Q: An arginine in a loop of the target sits cradled by the antibody's CDR-H3 backbone. The target is a DUF982 domain-containing protein from an unclassified Mesorhizobium, and the binder is an Fv.

Target sequence: MQNPKFAPPVTVRASTDGTQTVISDIYQCSSFLLRNWPGKRGPAHRAALQACHDASADKKPVSSVRRAFAVAAREAGILVGQ

Starting binder: VH: QVQLQESGPGLVKPSETLSLTCTVSGGSVNDFLYSWGWIRQPPGKGLEWIGSIWILGISDYNPSLKSRVTISVDTSKNQFSLKMNSMTAADTAVYYCARGDLEYLSDSPGPNGPPFDYWGQGTLVTVSS VL: QSALTQPPSVSGAPGQRVAISCTGSSANSGLGGPVHWYQQLPRTAPKLLIYGNSKRPSGVPDRFSGSQSGTSASLVITGLQPEDEADYFCQSLLPSTRAEVFGTGTKVTVL

The predicted pose of the binder on its target:
């Protein structure tokens, strides 16, 4: 599987220092959800991880991962823009 | 019931590479909720985290060991492995594999490592002087 | 280096209370995340005892409790029993590197 990109990327802001992070692909998305998540790990967080896993197995398009991640980022209050 | 079992040589020559494998049963190494870690304990000493790996090869390593350590996953065998090059007598230790479980952090905001809830029995690796 | 500081040993008679501290290095001034605690009985693998600073996994008695404040964490054992004689390790992240790190370990002796 190639590394398809989010179109457009999703930008998030960690609440602790205001630094913005641009998430552009499934790997960056998974890494942020697993290692850098600043809030609680609610239902949308789990759904985004599931989407990453499914897309890595070619069961979902990258666009659905981007959408699930954006929903999780909004739930956690870290989504920049829309 | 998840079980982890280390396997590999108990004796390694100085400067050689250690290769250990952890076989997982009762669960999958390809589950997005778990990390798979290696921890060591020199005889009579404390625990030292070596590194952990998640899905998609996402991994973290102890900075003091990172230059000579690689952790990998073989999903077809349901195993994960440790390679550590340039072994010395100071690397003599019991080596444990362990599972980190992200569900333990559901109410804990912030970036952090999950606790290790299942451990292998450990395997002693001796590096001859 | 890359370790959380714990006292090397503590002791108590059966029924007594013992406390074990876990402190981040002075260079980092603290703990980089929630603290987990492990019990290691002689010649066995560690077992998760406390997670997320203060929560107990199923099967761990309520005489074990944990807390975290600022730069340190504490494990308290009340009603000390002979089977509690073991090594205890804390685990967290180092703030500077965000690496996972264990404490130096504390041997609890039951007198």
């Amino acid at each position: 599987m190639q590394n398809p990109k989010f179109a457009p990327p999703v930008t998030v802001r960690a609440s602790t220092d205001g630094t913005q992070t641009v998430i552009s692909d499934i790997y960056q998305c998974s890494s942020f959800l697993l290692r850098n998540w600043p809030g609680k790990r609610g239902p949308a967080h789990r759904a985004a991880l599931q989407a990453c896993h499914d897309a890595s197995a070619d069961k979902k398009p990258v666009s659905s991962v981007r959408r699930a991640f954006a929903v999780a980022a909004r739930e956690a209050g870290i989504l920049v823009g829309q | 019931q998840v079980q982890l079992q280390e396997s590999g040589p108990g004796l390694v020559k100085p400067s050689e590479t250690l290769s250990l494998t952890c076989t997982v049963s009762g669960g999958s190494v390809n589950d997005f909720l778990y990390s798979w870690g290696w921890i060591r304990q020199p005889p009579g000493k404390g625990l030292e985290w070596i590194g952990s790996i998640w899905i998609l090869g996402i991994s973290d390593y102890n900075p003091s060991l990172k230059s000579r350590v690689t952790i990998s996953v073989d999903t077809s065998k349901n195993q994960f492995s440790l390679k550590m090059n340039s072994m010395t007598a100071a690397d003599t230790a019991v080596y444990y594999c362990a599972r980190g479980d992200l569900e333990y952090l559901s109410d804990s905001p912030g970036p952090n490592g999950p606790p290790f809830d299942y451990w292998g029995q450990g395997t002693l690796v001796t590096v001859s002087s | 280096q890359s370790a959380l500081t714990q006292p090397p040993s503590v002791s108590g008679a059966p029924g007594q209370r013992v406390a074990i501290s876990c402190t981040g290095s002075s260079a980092n001034s603290g703990l980089g995340g929630p603290v987990h605690w492990y019990q290691q009985l002689p010649r066995t693998a560690p077992k998760l005892l406390i997670y997320g600073n203060s929560k107990r996994p199923s099967g761990v008695p309520d005489r074990f409790s944990g807390s975290q404040s600022g730069t340190s964490a504490s494990l308290v054992i009340t009603g000390l029993q002979p089977e509690d004689e073991a090594d205890y390790f804390c685990q967290s992240l180092l703030p500077s590197t965000r690496a996972e790190v264990f404490g130096t370990g504390t041997k609890v002796t039951v007198l």

How do they meet?

A: That arginine is target R41. CDR-H3 follows its loop, while CDR-H1 and CDR-H2 lie against the neighboring helices. All structures and binding effects here come from calculation, not experiment. Numbering runs sequentially along each chain.

Q: The starting binder is the running best, then. What does heavy I58->W do?

A: Heavy I58, in CDR-H2, rests against target Y27, S30, S31 and R35. The swap is predicted to weaken binding. Tryptophan keeps those neighbors and hydrogen-bonds to target S30, and contacts appear elsewhere, but heavy D60 sits less snugly against target R35. The bulky ring may disturb that pairing.

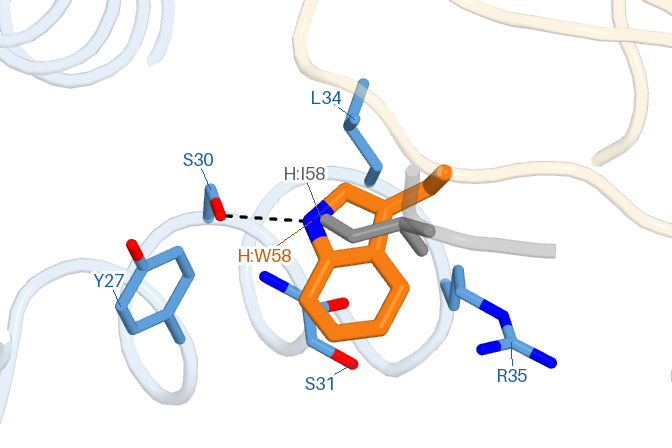
Heavy I58->W, with the old side chain gray, the new one orange, and target Y27, S30, S31, L34 and R35 blue. Throughout, dashed lines are the polar contacts of just the one model drawn; some don't hold up in repeat predictions, and the text doesn't count them.

Q: And light G30->E?

A: Light G30, in CDR-L1, has no lasting contact with the target. Predicted binding is essentially unchanged. Light R98 now meets target R35, but the glutamate stays out of contact, which probably explains why it is tolerated.

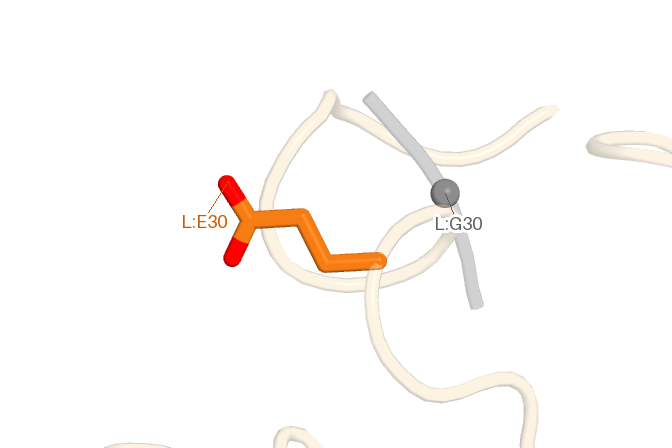
Light G30->E, with the old binder overlaid on the new pose.

Q: What about heavy W54->K?

A: Heavy W54, in CDR-H2, leans on target L34. This mutant comes out behind in the prediction. Lysine still reaches the leucine, but packing loosens around target R35 and R41. A flexible, charged chain is probably a poor substitute for a broad ring on this hydrophobic spot.

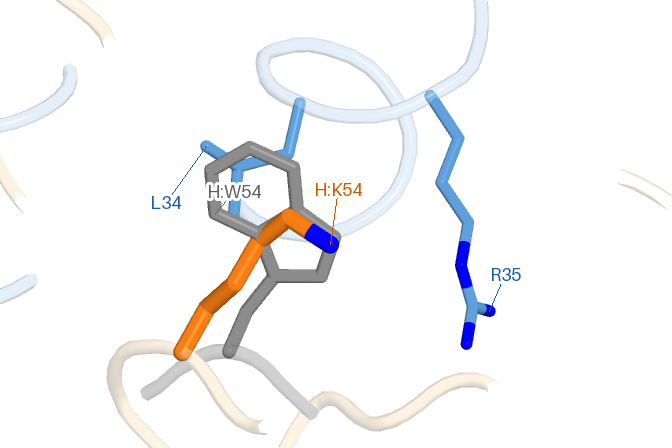
Heavy W54->K beside target L34 and R35.

Q: How does heavy L102->S fare?

A: Heavy L102, in CDR-H3, lies against target R41. The swap is predicted to be harmless. Serine only grazes the arginine, and heavy S108 loses its hydrogen bond there. New helix contacts from heavy N30 and L56 may compensate.

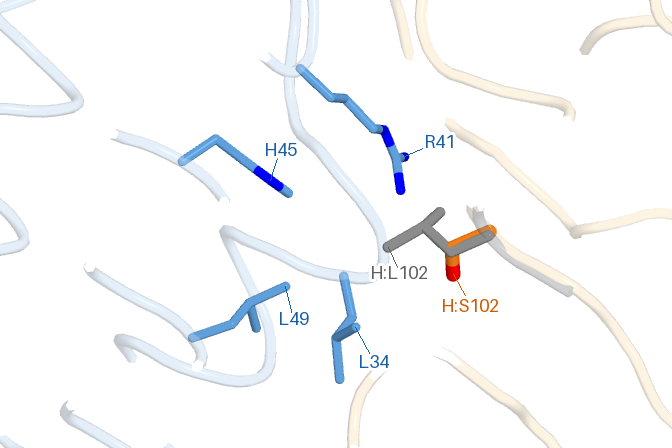
Heavy L102->S among target L34, R41, H45 and L49.

Q: What happens with heavy D107->V?

A: Heavy D107, also in CDR-H3, just brushes target K40. The calculation disfavors this mutant. Valine brushes the same lysine, so the contacts offer no explanation, though a negative charge may be useful near this basic loop.

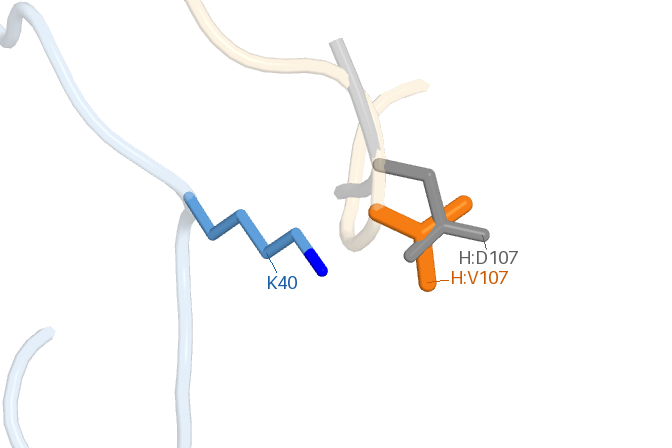
Heavy D107->V near target K40.

Q: And heavy L105->D?

A: Heavy L105 presses against target R41 and hydrogen-bonds to it through the backbone. Predicted binding is reduced. Aspartate makes no stable contact, and heavy S108 loses its bond to the arginine, which bonds to heavy L102 and N112 instead. Leucine's nonpolar bulk seems to organize this cradle in a way an opposite charge does not.

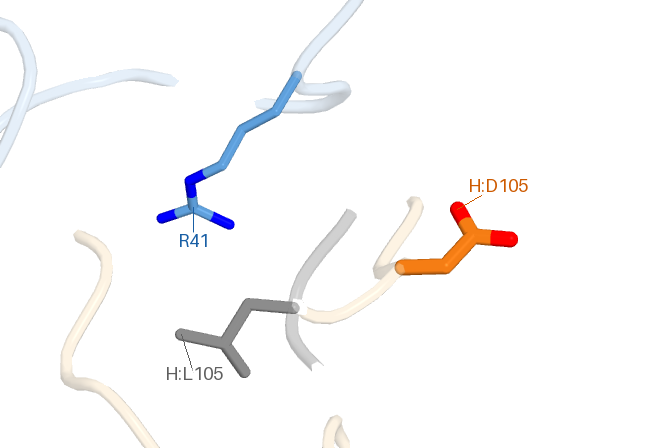
Heavy L105->D beside target R41.

Q: What does light P34->I do?

A: Light P34, in CDR-L1, makes no persistent target contact. The swap is predicted to strengthen binding, and this mutant becomes the running best. Isoleucine also stays off the target. Light R98 comes near the like-charged target R35, and heavy D60 loses packing there while keeping its salt bridge. Neither change explains the gain, which may come indirectly from freeing the backbone of proline's constraint.

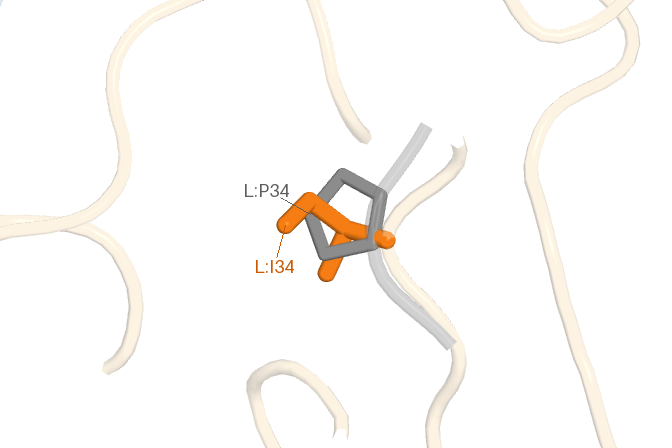
Light P34->I in close-up.

Q: With that carried forward, what about light R98->E?

A: Light R98, in CDR-L3, lies along target R35 and hydrogen-bonds to its backbone, despite their shared charge. The reversal is predicted to be harmful. Glutamate merely skims target R35 and N36, suggesting that arginine's reach and hydrogen-bond donation outweigh the repulsion.

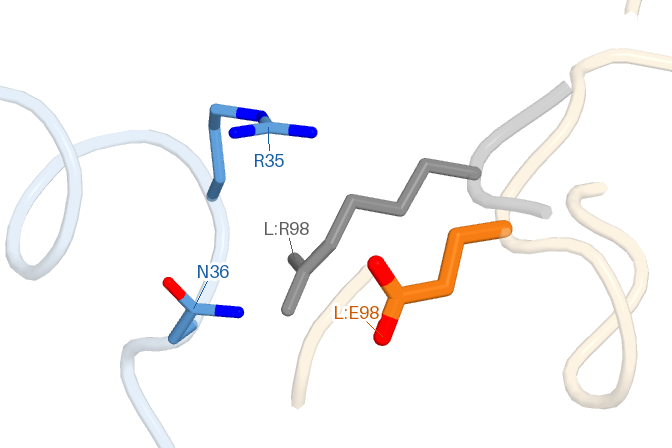
Light R98->E beside target R35 and N36.

Q: How does light G30->E behave on this background?

A: The glycine still has no regular target partner, and the mutant comes out about level in the prediction. Glutamate finds no partner either, probably being too distant.

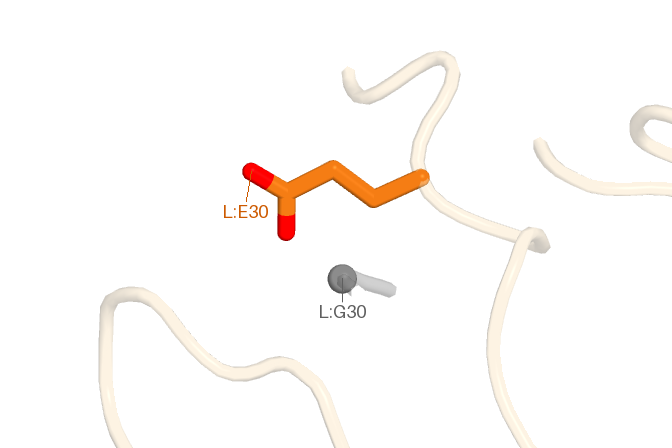
Light G30->E, with the previous binder superimposed on the new pose.

Q: And heavy L102->W?

A: The leucine flanks target R41. This swap is disfavored by the calculation. Tryptophan keeps that contact and others form along the helices, but heavy P111 leaves target N36. Since serine is tolerated here, excess bulk displacing CDR-H3 is a plausible cause.

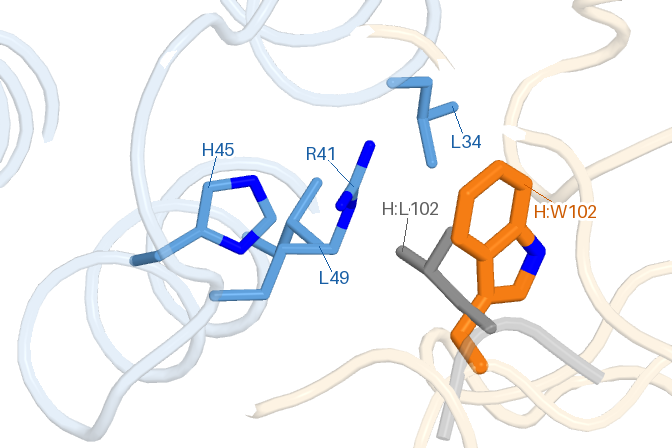
Heavy L102->W among target L34, R41, H45 and L49.

Q: What comes of heavy P109->A?

A: Heavy P109, in CDR-H3, covers target G39 and K40. Predicted binding stays about the same. Alanine retains only the glycine contact, so the ring's touch on the lysine appears dispensable.

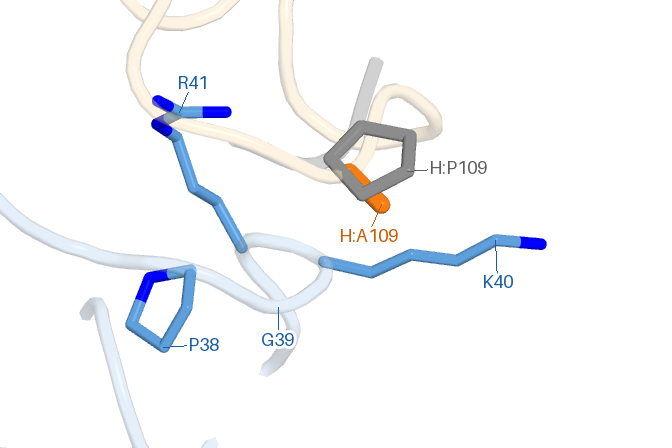
Heavy P109->A along target P38, G39, K40 and R41.

Q: What about its neighbor, heavy S108->R?

A: The backbone of heavy S108 hydrogen-bonds to target R41. The mutant comes out far behind in the prediction. The new arginine loses that bond and scarcely reaches target G39. The backbone pairing of heavy S106 with target R41 gives way to a different hydrogen bond, and heavy L102 shifts to target L34. A long, positive side chain near this basic loop probably distorts the cradle.

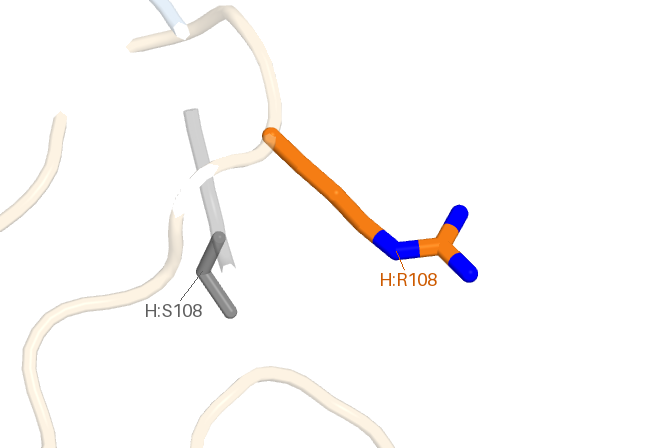
Heavy S108->R in close-up.

Q: And light T97->V?

A: Light T97, in CDR-L3, has no sustained target contact. The calculation is about neutral on this swap. Valine is similar in size and equally uninvolved, so the hydroxyl seems to matter little.

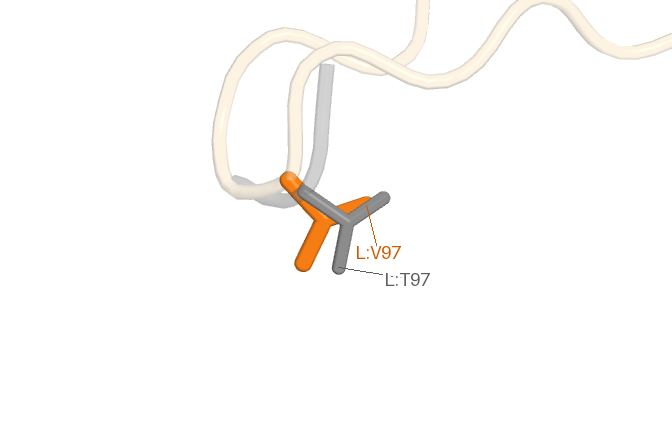
A close view of light T97->V.

Q: How does heavy G110->N fare?

A: Heavy G110 uses its backbone to hydrogen-bond with target R41 and the backbone of target P38. The swap is predicted to weaken binding. Asparagine bonds to target W37 and R41, but the bond to target P38 disappears, and heavy P109 and P111 lose their contacts. Glycine probably permits a close fit that a side chain disrupts.

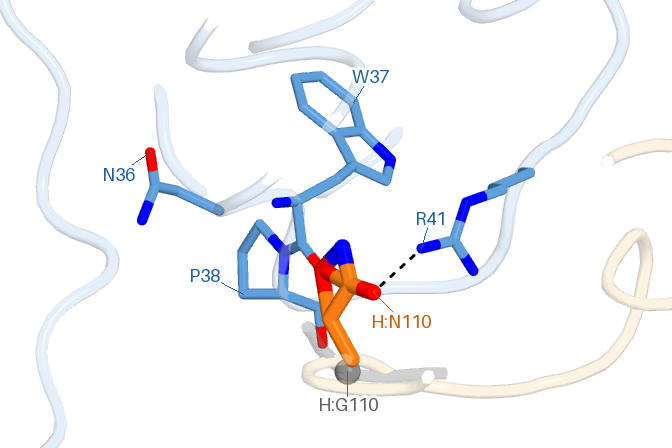
Heavy G110->N among target N36, W37, P38 and R41.

Q: What does heavy I58->L do?

A: The isoleucine spans target Y27, S30, S31 and R35. Predicted binding is practically unchanged. Leucine keeps all but the tyrosine, while heavy L56 reaches target I26 and the heavy S59 backbone bonds to target R35. Given the tryptophan result, a medium-sized aliphatic residue seems to suit this helix face.

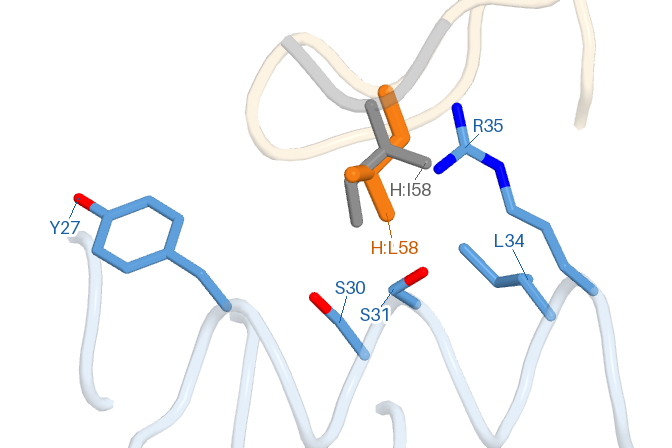
Heavy I58->L against target Y27, S30, S31, L34 and R35.

Q: And heavy D60->N?

A: Heavy D60, in CDR-H2, forms a salt bridge with target R35. The calculation disfavors the swap. Asparagine still touches the arginine, but CDR-H3 loses some of its hold on target K40 and R41. With the shape so similar, the missing charge is the likely cause.

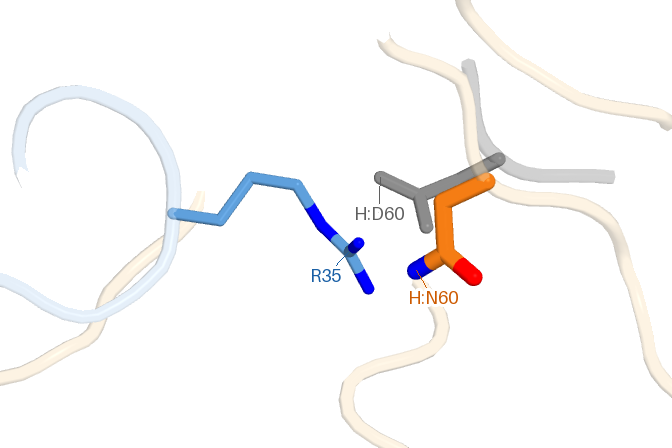
Heavy D60->N beside target R35.

Q: What happens with heavy Y34->L?

A: Heavy Y34, in CDR-H1, has no consistent target contact. This mutant comes out ahead in the prediction and becomes the running best. Leucine stays off the target too, but heavy N30 now hydrogen-bonds to target H53, and heavy L56 settles against target S30 and L34. The smaller residue may let nearby loops seat better, although similar contacts also appear in mutants with no predicted gain.

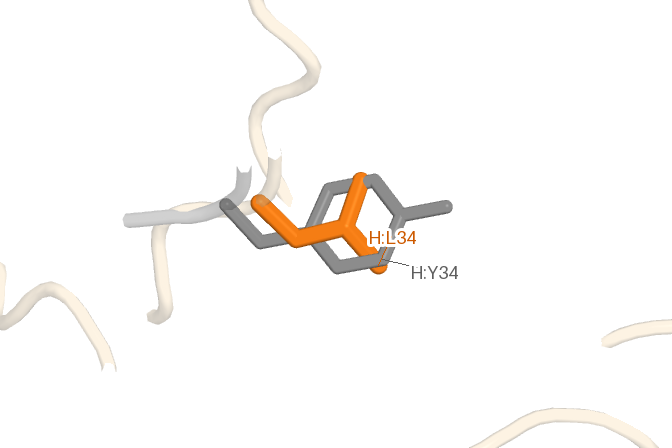
Heavy Y34->L in close-up.

Q: Which design is best overall?

A: The one carrying light P34->I + heavy Y34->L. Its predicted binding is greatly improved over the start, and its interface is modelled with confidence.

Final binder: VH: QVQLQESGPGLVKPSETLSLTCTVSGGSVNDFLLSWGWIRQPPGKGLEWIGSIWILGISDYNPSLKSRVTISVDTSKNQFSLKMNSMTAADTAVYYCARGDLEYLSDSPGPNGPPFDYWGQGTLVTVSS VL: QSALTQPPSVSGAPGQRVAISCTGSSANSGLGGIVHWYQQLPRTAPKLLIYGNSKRPSGVPDRFSGSQSGTSASLVITGLQPEDEADYFCQSLLPSTRAEVFGTGTKVTVL

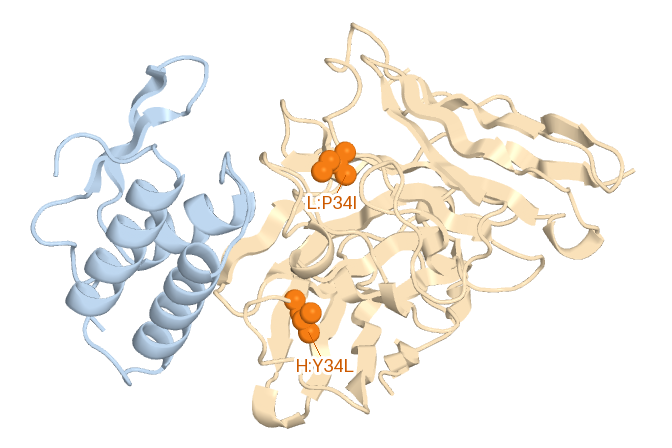
The final complex, with the target pale blue, the binder pale orange, and side chains that differ from the start as orange spheres.

Q: What does this target want from a binder?

A: The predictions favor a CDR-H3 whose backbone wraps target R41, with leucine at heavy 105, a small serine at heavy 108, glycine at heavy 110 and an acid nearby at heavy 107. On the helices, they favor aromatic heavy W54 against target L34 and isoleucine or leucine at heavy 58. Target R35 is best met by acidic heavy D60, with light R98 bonding to its backbone. Heavy F32 against target R46, L49, Q50 and H53, and the salt bridge from heavy E103 to target R46, also belong to the modelled interface, though no swap tests them.

The predictions disfavor tryptophan at heavy 58 or 102, charge in place of heavy W54 or L105, and above all arginine at heavy 108. An acid is not automatically helpful beside a target arginine. The predicted gains come from aliphatic residues at light 34 and heavy 34, which may support the contacting loops without touching the target themselves.